Side-chain swaps in an antibody Fv against a RelE family toxin

The target is a RelE family toxin from a type II toxin-antitoxin system of Sutterellaceae.

Target sequence: MATPVYQVSFSPEFEEKFNSLPVDIQAAAGKAIQKLLQGLHTSIRLHRYASVQPPYWVFDALSNHSYQISCRREENTFTLLDIGTHKQIEKRSRK

The site combines a strand near the toxin's N-terminus with neighbouring helices. The binder is an antibody Fv with a heavy chain (HC) and a light chain (LC).

Starting design: VH: EVQLVQSGAEVKKPGASVKVSCKASGYDLAKYFHHWVRQAPGQGLEWIGYILPVFDIITYARKFQGRVTMTADTSTSTVYMELSSLRSEDTAVYYCARSKISSSSYFDYWGQGTLVTVSS VL: DVQVTQSPSSLSASVGDRVTITCRSSQSISDSFYKNSLSWYLHKPGKAPQLLIYEVSNRASGVPDRFSGSGSGTDFTLTISSLQPEDFATYYCQQEYLNTYTFGQGTKVEIK

Modelled complex:
């Protein structure tokens, strides 16, 4: 029986947005991504956001819930898509 | 211009450790994967692991778990690989290589290699 | 774990020859969870390996157009359309699968 092995990959869009953020937000995002890979998904509020089409998964980059990371999830593999406030991610996800 | 420059050749006895450095220039070291790959005499290339400093993500190949440590010093733009409990079969040329964060499946730039010789 | 097998292990050729090297993966990389993650490298003794082809068929920057890659599923090829003196080297394919990086055993291309 194997412990789940979580994996992450990064979209070019995520890389661009991440690099434009203040360094303190970047650091918090890094810690959140580590928790994602460790399977600490409840602590970062990983959940499916289906209020838009197509739906995406989202989790907190900051404990105060002001910044989030959106991703595509396929079993234990996450592709990071965007980082920003809830409103920014929702607006950009509509194309 | 992107460059990776590695430390010089090392001669070690069995049971010792070696720490190889790889100094990056022309880019922000923290925002790229840095891999270590080795080639023993007469053999092919073997992946050892990687580090991505910006997210503090480190992965080691199963064969090297427990013997390898990878670190990064962003202030000097340098990554390190330390291999402990050396054996004669660890004699190889050790390369550092990088990959883009969003294109991590291949290595776009490589260091010149560091020969590590393990002999009694 | 993924295994990657190259053939031939060596070949002799003349300048101007068309050369084909094959690489077979034990795991299909066309799966929806995994991108086409097969790449090719050129390696000369005493020098760093050099990326030639990434993601099956894309030439890396500065790589001459005589180098091309193709394939899908488990079978991949590197083709050198007209071999040049600087092309005598060892060639490696490499695959990434589930955060594991695996190289083929290499193909040495020698002057005839």

Numbering is sequential along each chain, and residues without HC or LC belong to the target. At the start, the HC loops gather around F10, E15 and F18 and reach to Q34 and L37, while the LC meets the strand at Q7. Every statement about binding here comes from a prediction, with structures and outcomes alike computed rather than measured. Each variant is made from the best design so far, the working design, and compared with it.

1. HC D56S shortens a CDR-H2 aspartate whose backbone hydrogen-bonds to Q34. The variant ranks lower than the start, which remains the working design. No reliable pose emerges, and since serine has the same backbone, the old contact does not explain the drop.

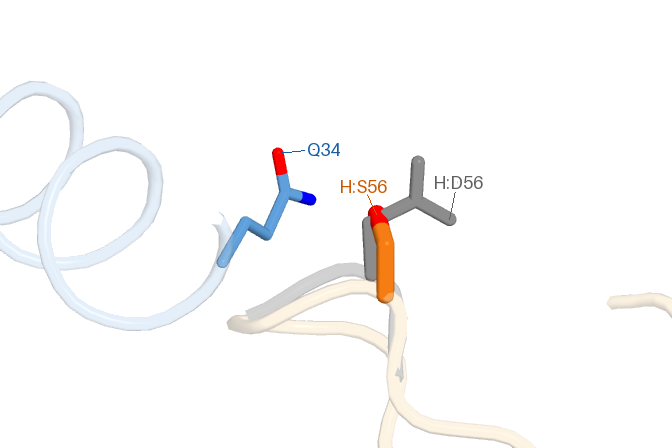
HC D56S beside Q34, with the old side chain in gray, the new one in orange and target residues in blue. Throughout, dashed lines are the polar contacts of just the one model drawn; the text goes by what most predictions agree on, which may be fewer bonds.

2. HC F33Y adds a hydroxyl to a CDR-H1 ring that rests against F10. This variant ranks higher and becomes the working design. The tyrosine only grazes V8 and F10, so its contacts offer no clear reason for the gain.

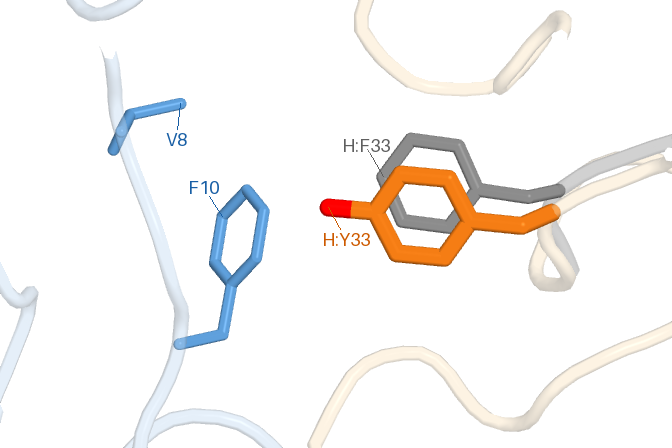
HC F33Y with target residues V8 and F10.

3. HC F55I puts a branched aliphatic side chain in CDR-H2. The phenylalanine sits among F10, F18, G30 and I33, with its backbone hydrogen-bonded to Q34. The modelled interaction gets much weaker, and the swap is dropped. The complex cannot be placed with confidence; plausibly, isoleucine fails to fill a space suited to a flat ring.

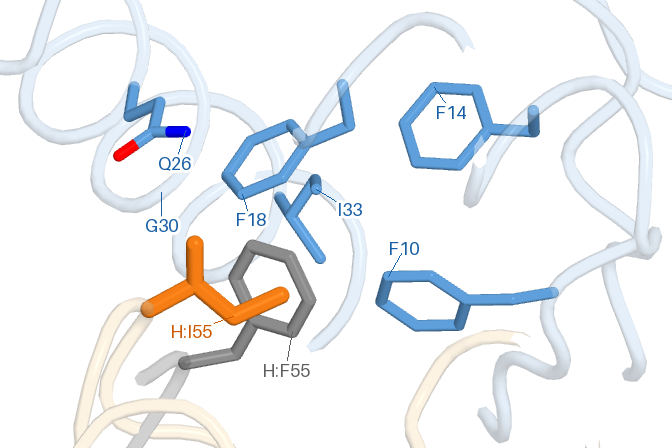
HC F55I among F10, F14, F18, Q26, G30 and I33.

4. HC Y33W enlarges the ring that lightly brushes V8 and F10. It scores far below the working design, so tyrosine stays. There is no dependable pose to inspect, but a position that accepts phenylalanine and tyrosine may lack room for a fused double ring.

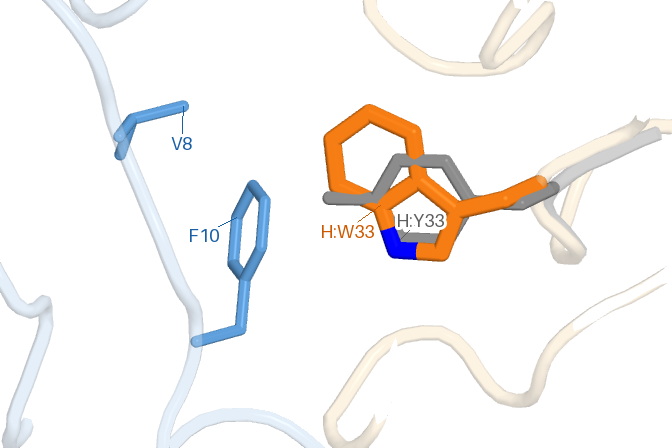
HC Y33W next to V8 and F10.

5. HC F55Y adds a hydroxyl to the ring lying against F10, F18, G30 and I33. In silico, the variant underperforms by a wide margin and is set aside. Its binding geometry is uncertain, though a polar tip is probably hard to accommodate among these nonpolar neighbours.

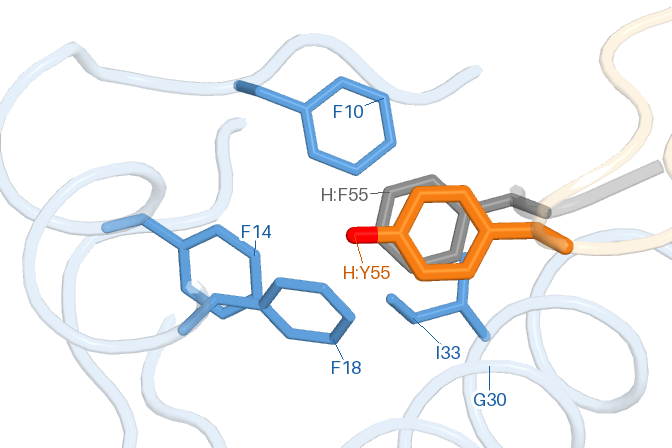
HC F55Y with F10, F14, F18, G30 and I33.

6. HC I57W replaces the CDR-H2 isoleucine that contacts L37. The result ranks lower, and isoleucine is retained. Tryptophan leans on F10 and I33 instead of L37, while HC L52 loses its packing with F10 and HC F55 its backbone hydrogen bond to Q34. The hydrogen bond from HC K31 also shifts to the backbone of N19. The bulky ring seems to make its contacts at its neighbours' expense.

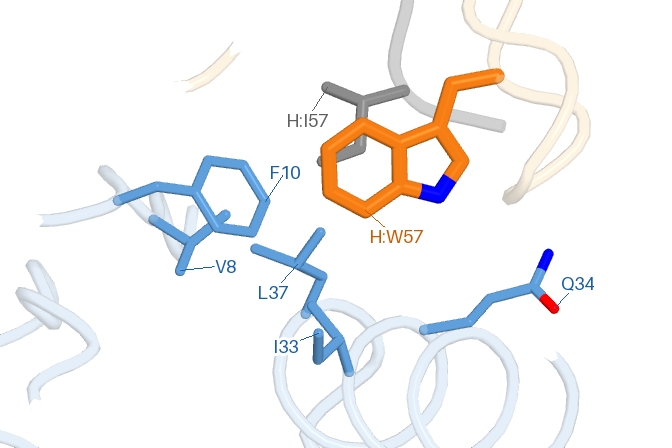
HC I57W near V8, F10, I33, Q34 and L37.

7. HC F55H brings a smaller, more polar ring to the position surrounded by F10, F18, G30 and I33. The variant ranks far lower and is not kept. The prediction settles on no trustworthy arrangement. Together with isoleucine and tyrosine, histidine suggests that this spot favors both the shape and the nonpolar character of phenylalanine.

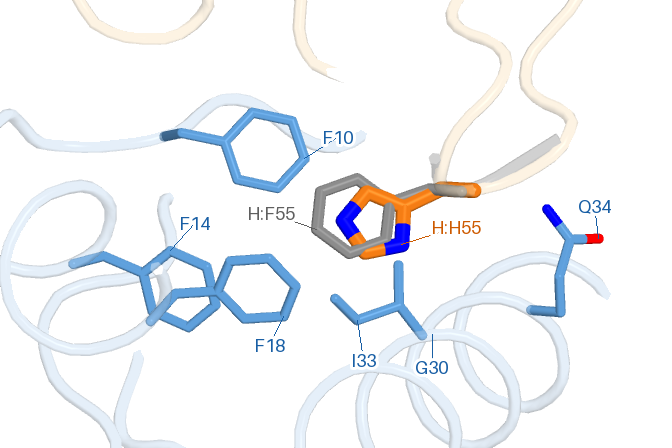
HC F55H laid onto the earlier design's pose, with F10, F14, F18, G30, I33 and Q34.

8. HC I101R introduces a positive charge in CDR-H3, where isoleucine lies against F10 and E15. It scores well below the working design and is discarded. A salt bridge to E15 looks possible on paper, but no reliable pose supports one. Burying a charge beside F10 may cost more than such pairing could return.

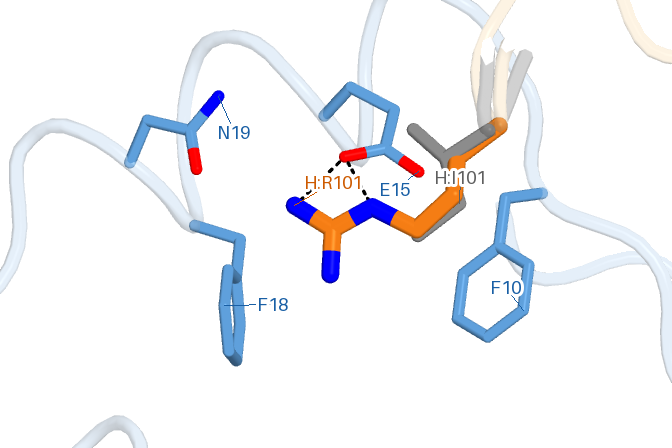
HC I101R with F10, E15, F18 and N19.

9. HC L52E exchanges a CDR-H2 leucine touching F10 for an acid. The modelled interaction becomes far weaker, so leucine remains. The new contacts are uncertain, but a carboxylate would likely give up water beside this aromatic ring without finding a polar partner.

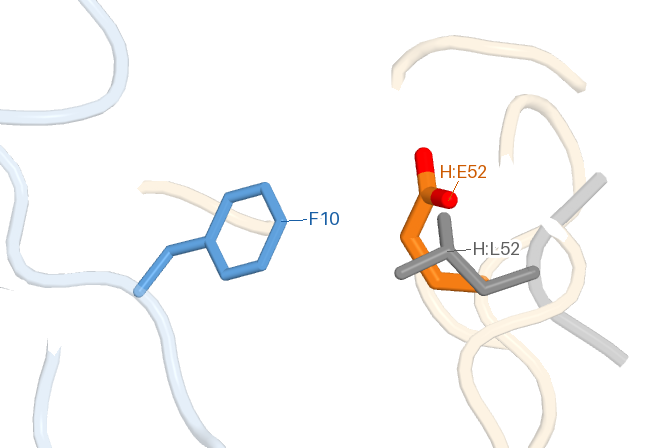
HC L52E beside F10.

10. HC V54I adds a carbon to the CDR-H2 valine that meets F18. The ranking is essentially unchanged, and the working design keeps valine. Isoleucine meets F18 too, suggesting that either branched side chain can do this job.

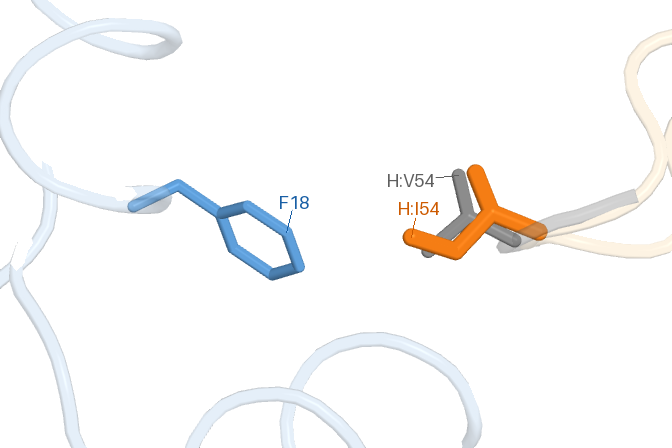
HC V54I beside F18.

11. LC N99H changes a CDR-L3 asparagine that only skims Q7 and V8. The variant scores far above the working design and takes its place, carrying HC F33Y + LC N99H. Histidine packs against Q7 and hydrogen-bonds to S9 and the backbone of V8. Its ring offers both a flat surface and polar nitrogens, which probably suits this stretch of strand.

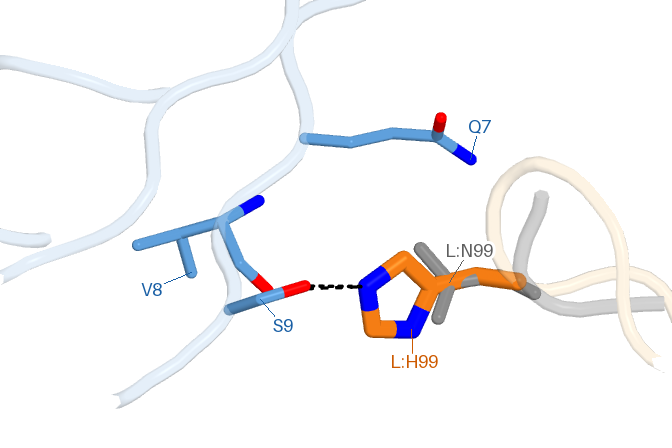
LC N99H along Q7, V8 and S9.

12. HC S102Y enlarges a CDR-H3 serine that nestles against S11, P12 and E15 and hydrogen-bonds to E15. This swap underperforms in silico and is left behind. Tyrosine touches the same residues but loses the hydrogen bond, presumably because its hydroxyl sits too far from the backbone.

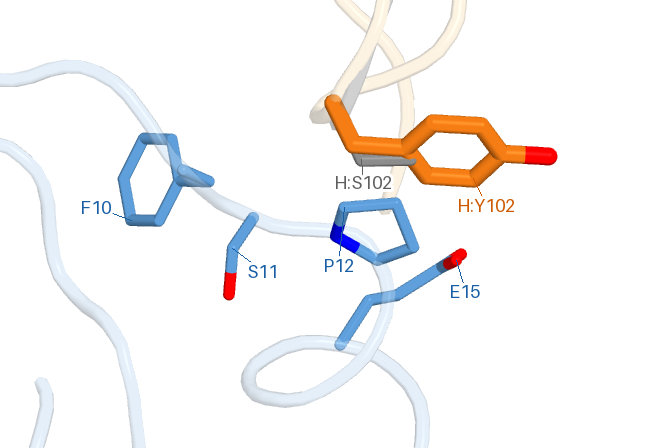
HC S102Y with F10, S11, P12 and E15.

13. HC F55Y now comes on the background containing LC H99, where the phenylalanine still contacts F10, F18, G30 and I33. The variant ranks far lower, and phenylalanine stays. Tyrosine keeps the other packing and the backbone bond to Q34 but loses F18. HC V54 also leaves F18, and the hydrogen bonds from HC K31 to N19 and HC D56 to Q34 disappear. New ones join HC T59 to Q7 and LC Y97 to E74, and LC L98 touches T77. The hydroxyl appears to shift the interface, with the added contacts failing to repay those lost around F18.

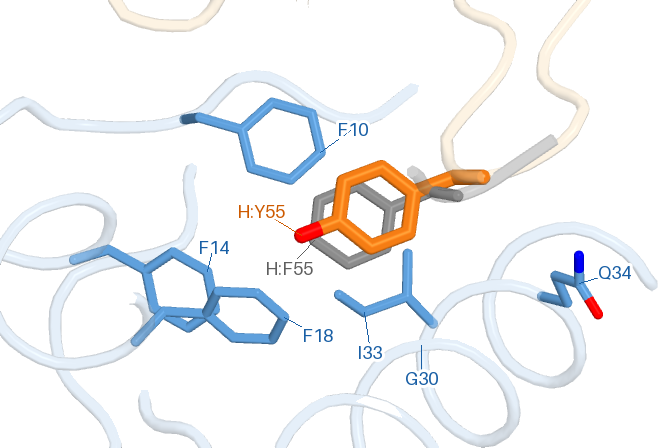
HC F55Y among F10, F14, F18, G30, I33 and Q34.

14. HC S102F substitutes a nonpolar ring for the serine that touches S11 and P12 and hydrogen-bonds to E15. The modelled interaction weakens sharply, leaving the working design as it is. Phenylalanine contacts P12 and E15 but loses S11 and the hydrogen bond. HC I57 gains contact with F10, while LC L98 loses its backbone bond to Q7. Added bulk and a missing donor probably both contribute.

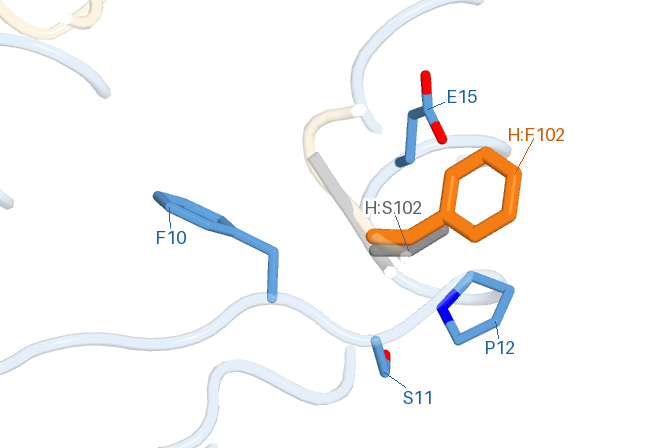
HC S102F near F10, S11, P12 and E15.

15. HC I101M places an unbranched, flexible side chain where isoleucine contacts F10 and E15. It outperforms the working design in silico and is carried forward. Methionine keeps the same partners, while HC K31 now packs against F18, HC Y33 settles onto F10, and the backbone of HC S102 hydrogen-bonds to E15. Unlike arginine, methionine is nonpolar, and its flexibility may let nearby residues seat more closely.

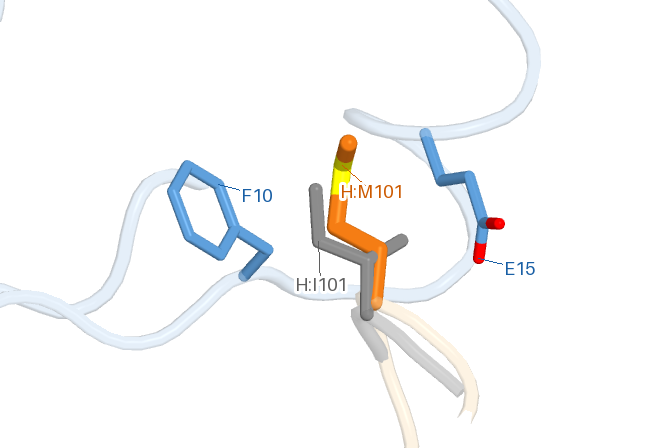
HC I101M with F10 and E15.

16. HC S102D puts an acid in place of the serine, which lies against S11, P12 and E15 and bonds to E15 through both side chain and backbone. The variant scores far below the working design and is not adopted. Aspartate still touches P12 but loses those bonds and brings its negative charge close to E15. HC Y33 loses its packing with F10, and HC K31 packs against N19 instead of F18. Repulsion likely compounds the loss of hydrogen bonding also seen with the aromatic swaps.

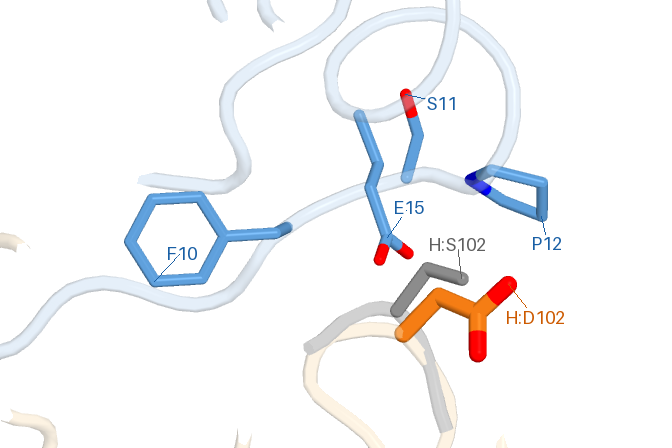
HC S102D beside F10, S11, P12 and E15.

The best design overall is HC F33Y + HC I101M + LC N99H. It ranks far higher than the start, and its interface is predicted with confidence.

Final design: VH: EVQLVQSGAEVKKPGASVKVSCKASGYDLAKYYHHWVRQAPGQGLEWIGYILPVFDIITYARKFQGRVTMTADTSTSTVYMELSSLRSEDTAVYYCARSKMSSSSYFDYWGQGTLVTVSS VL: DVQVTQSPSSLSASVGDRVTITCRSSQSISDSFYKNSLSWYLHKPGKAPQLLIYEVSNRASGVPDRFSGSGSGTDFTLTISSLQPEDFATYYCQQEYLHTYTFGQGTKVEIK

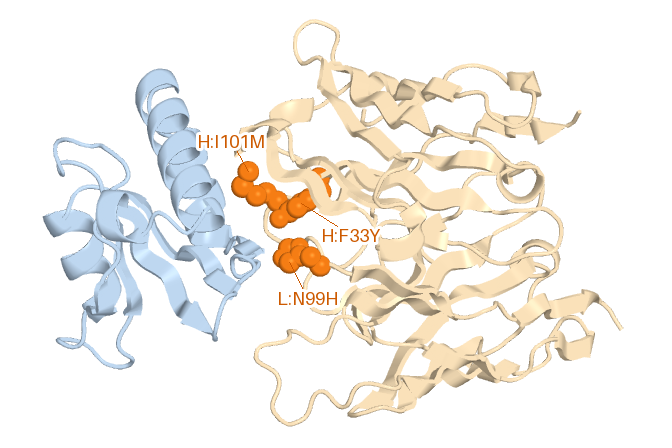
The whole final complex, with the target in pale blue, the binder in pale orange and the side chains that differ from the start as orange spheres.

Against this target, the predictions favor a closely fitted nonpolar surface over F10 and F18. At its centre is phenylalanine at HC 55, supported by leucine at HC 52, valine or isoleucine at HC 54, and isoleucine at HC 57 against L37. Methionine is preferred at HC 101 and tyrosine at HC 33. Around this core they favor well-placed polar groups: a small hydrogen-bond donor, serine, at HC 102 facing E15, and histidine at LC 99 along the strand from Q7 to S9. Aspartate is preferred to serine at HC 56, for unclear reasons.

The predictions disfavor charge beside F10, an acid next to E15, tryptophan at HC 33 or HC 57, and aromatic rings at HC 102. At HC 55 they disfavor even a change as small as an added hydroxyl.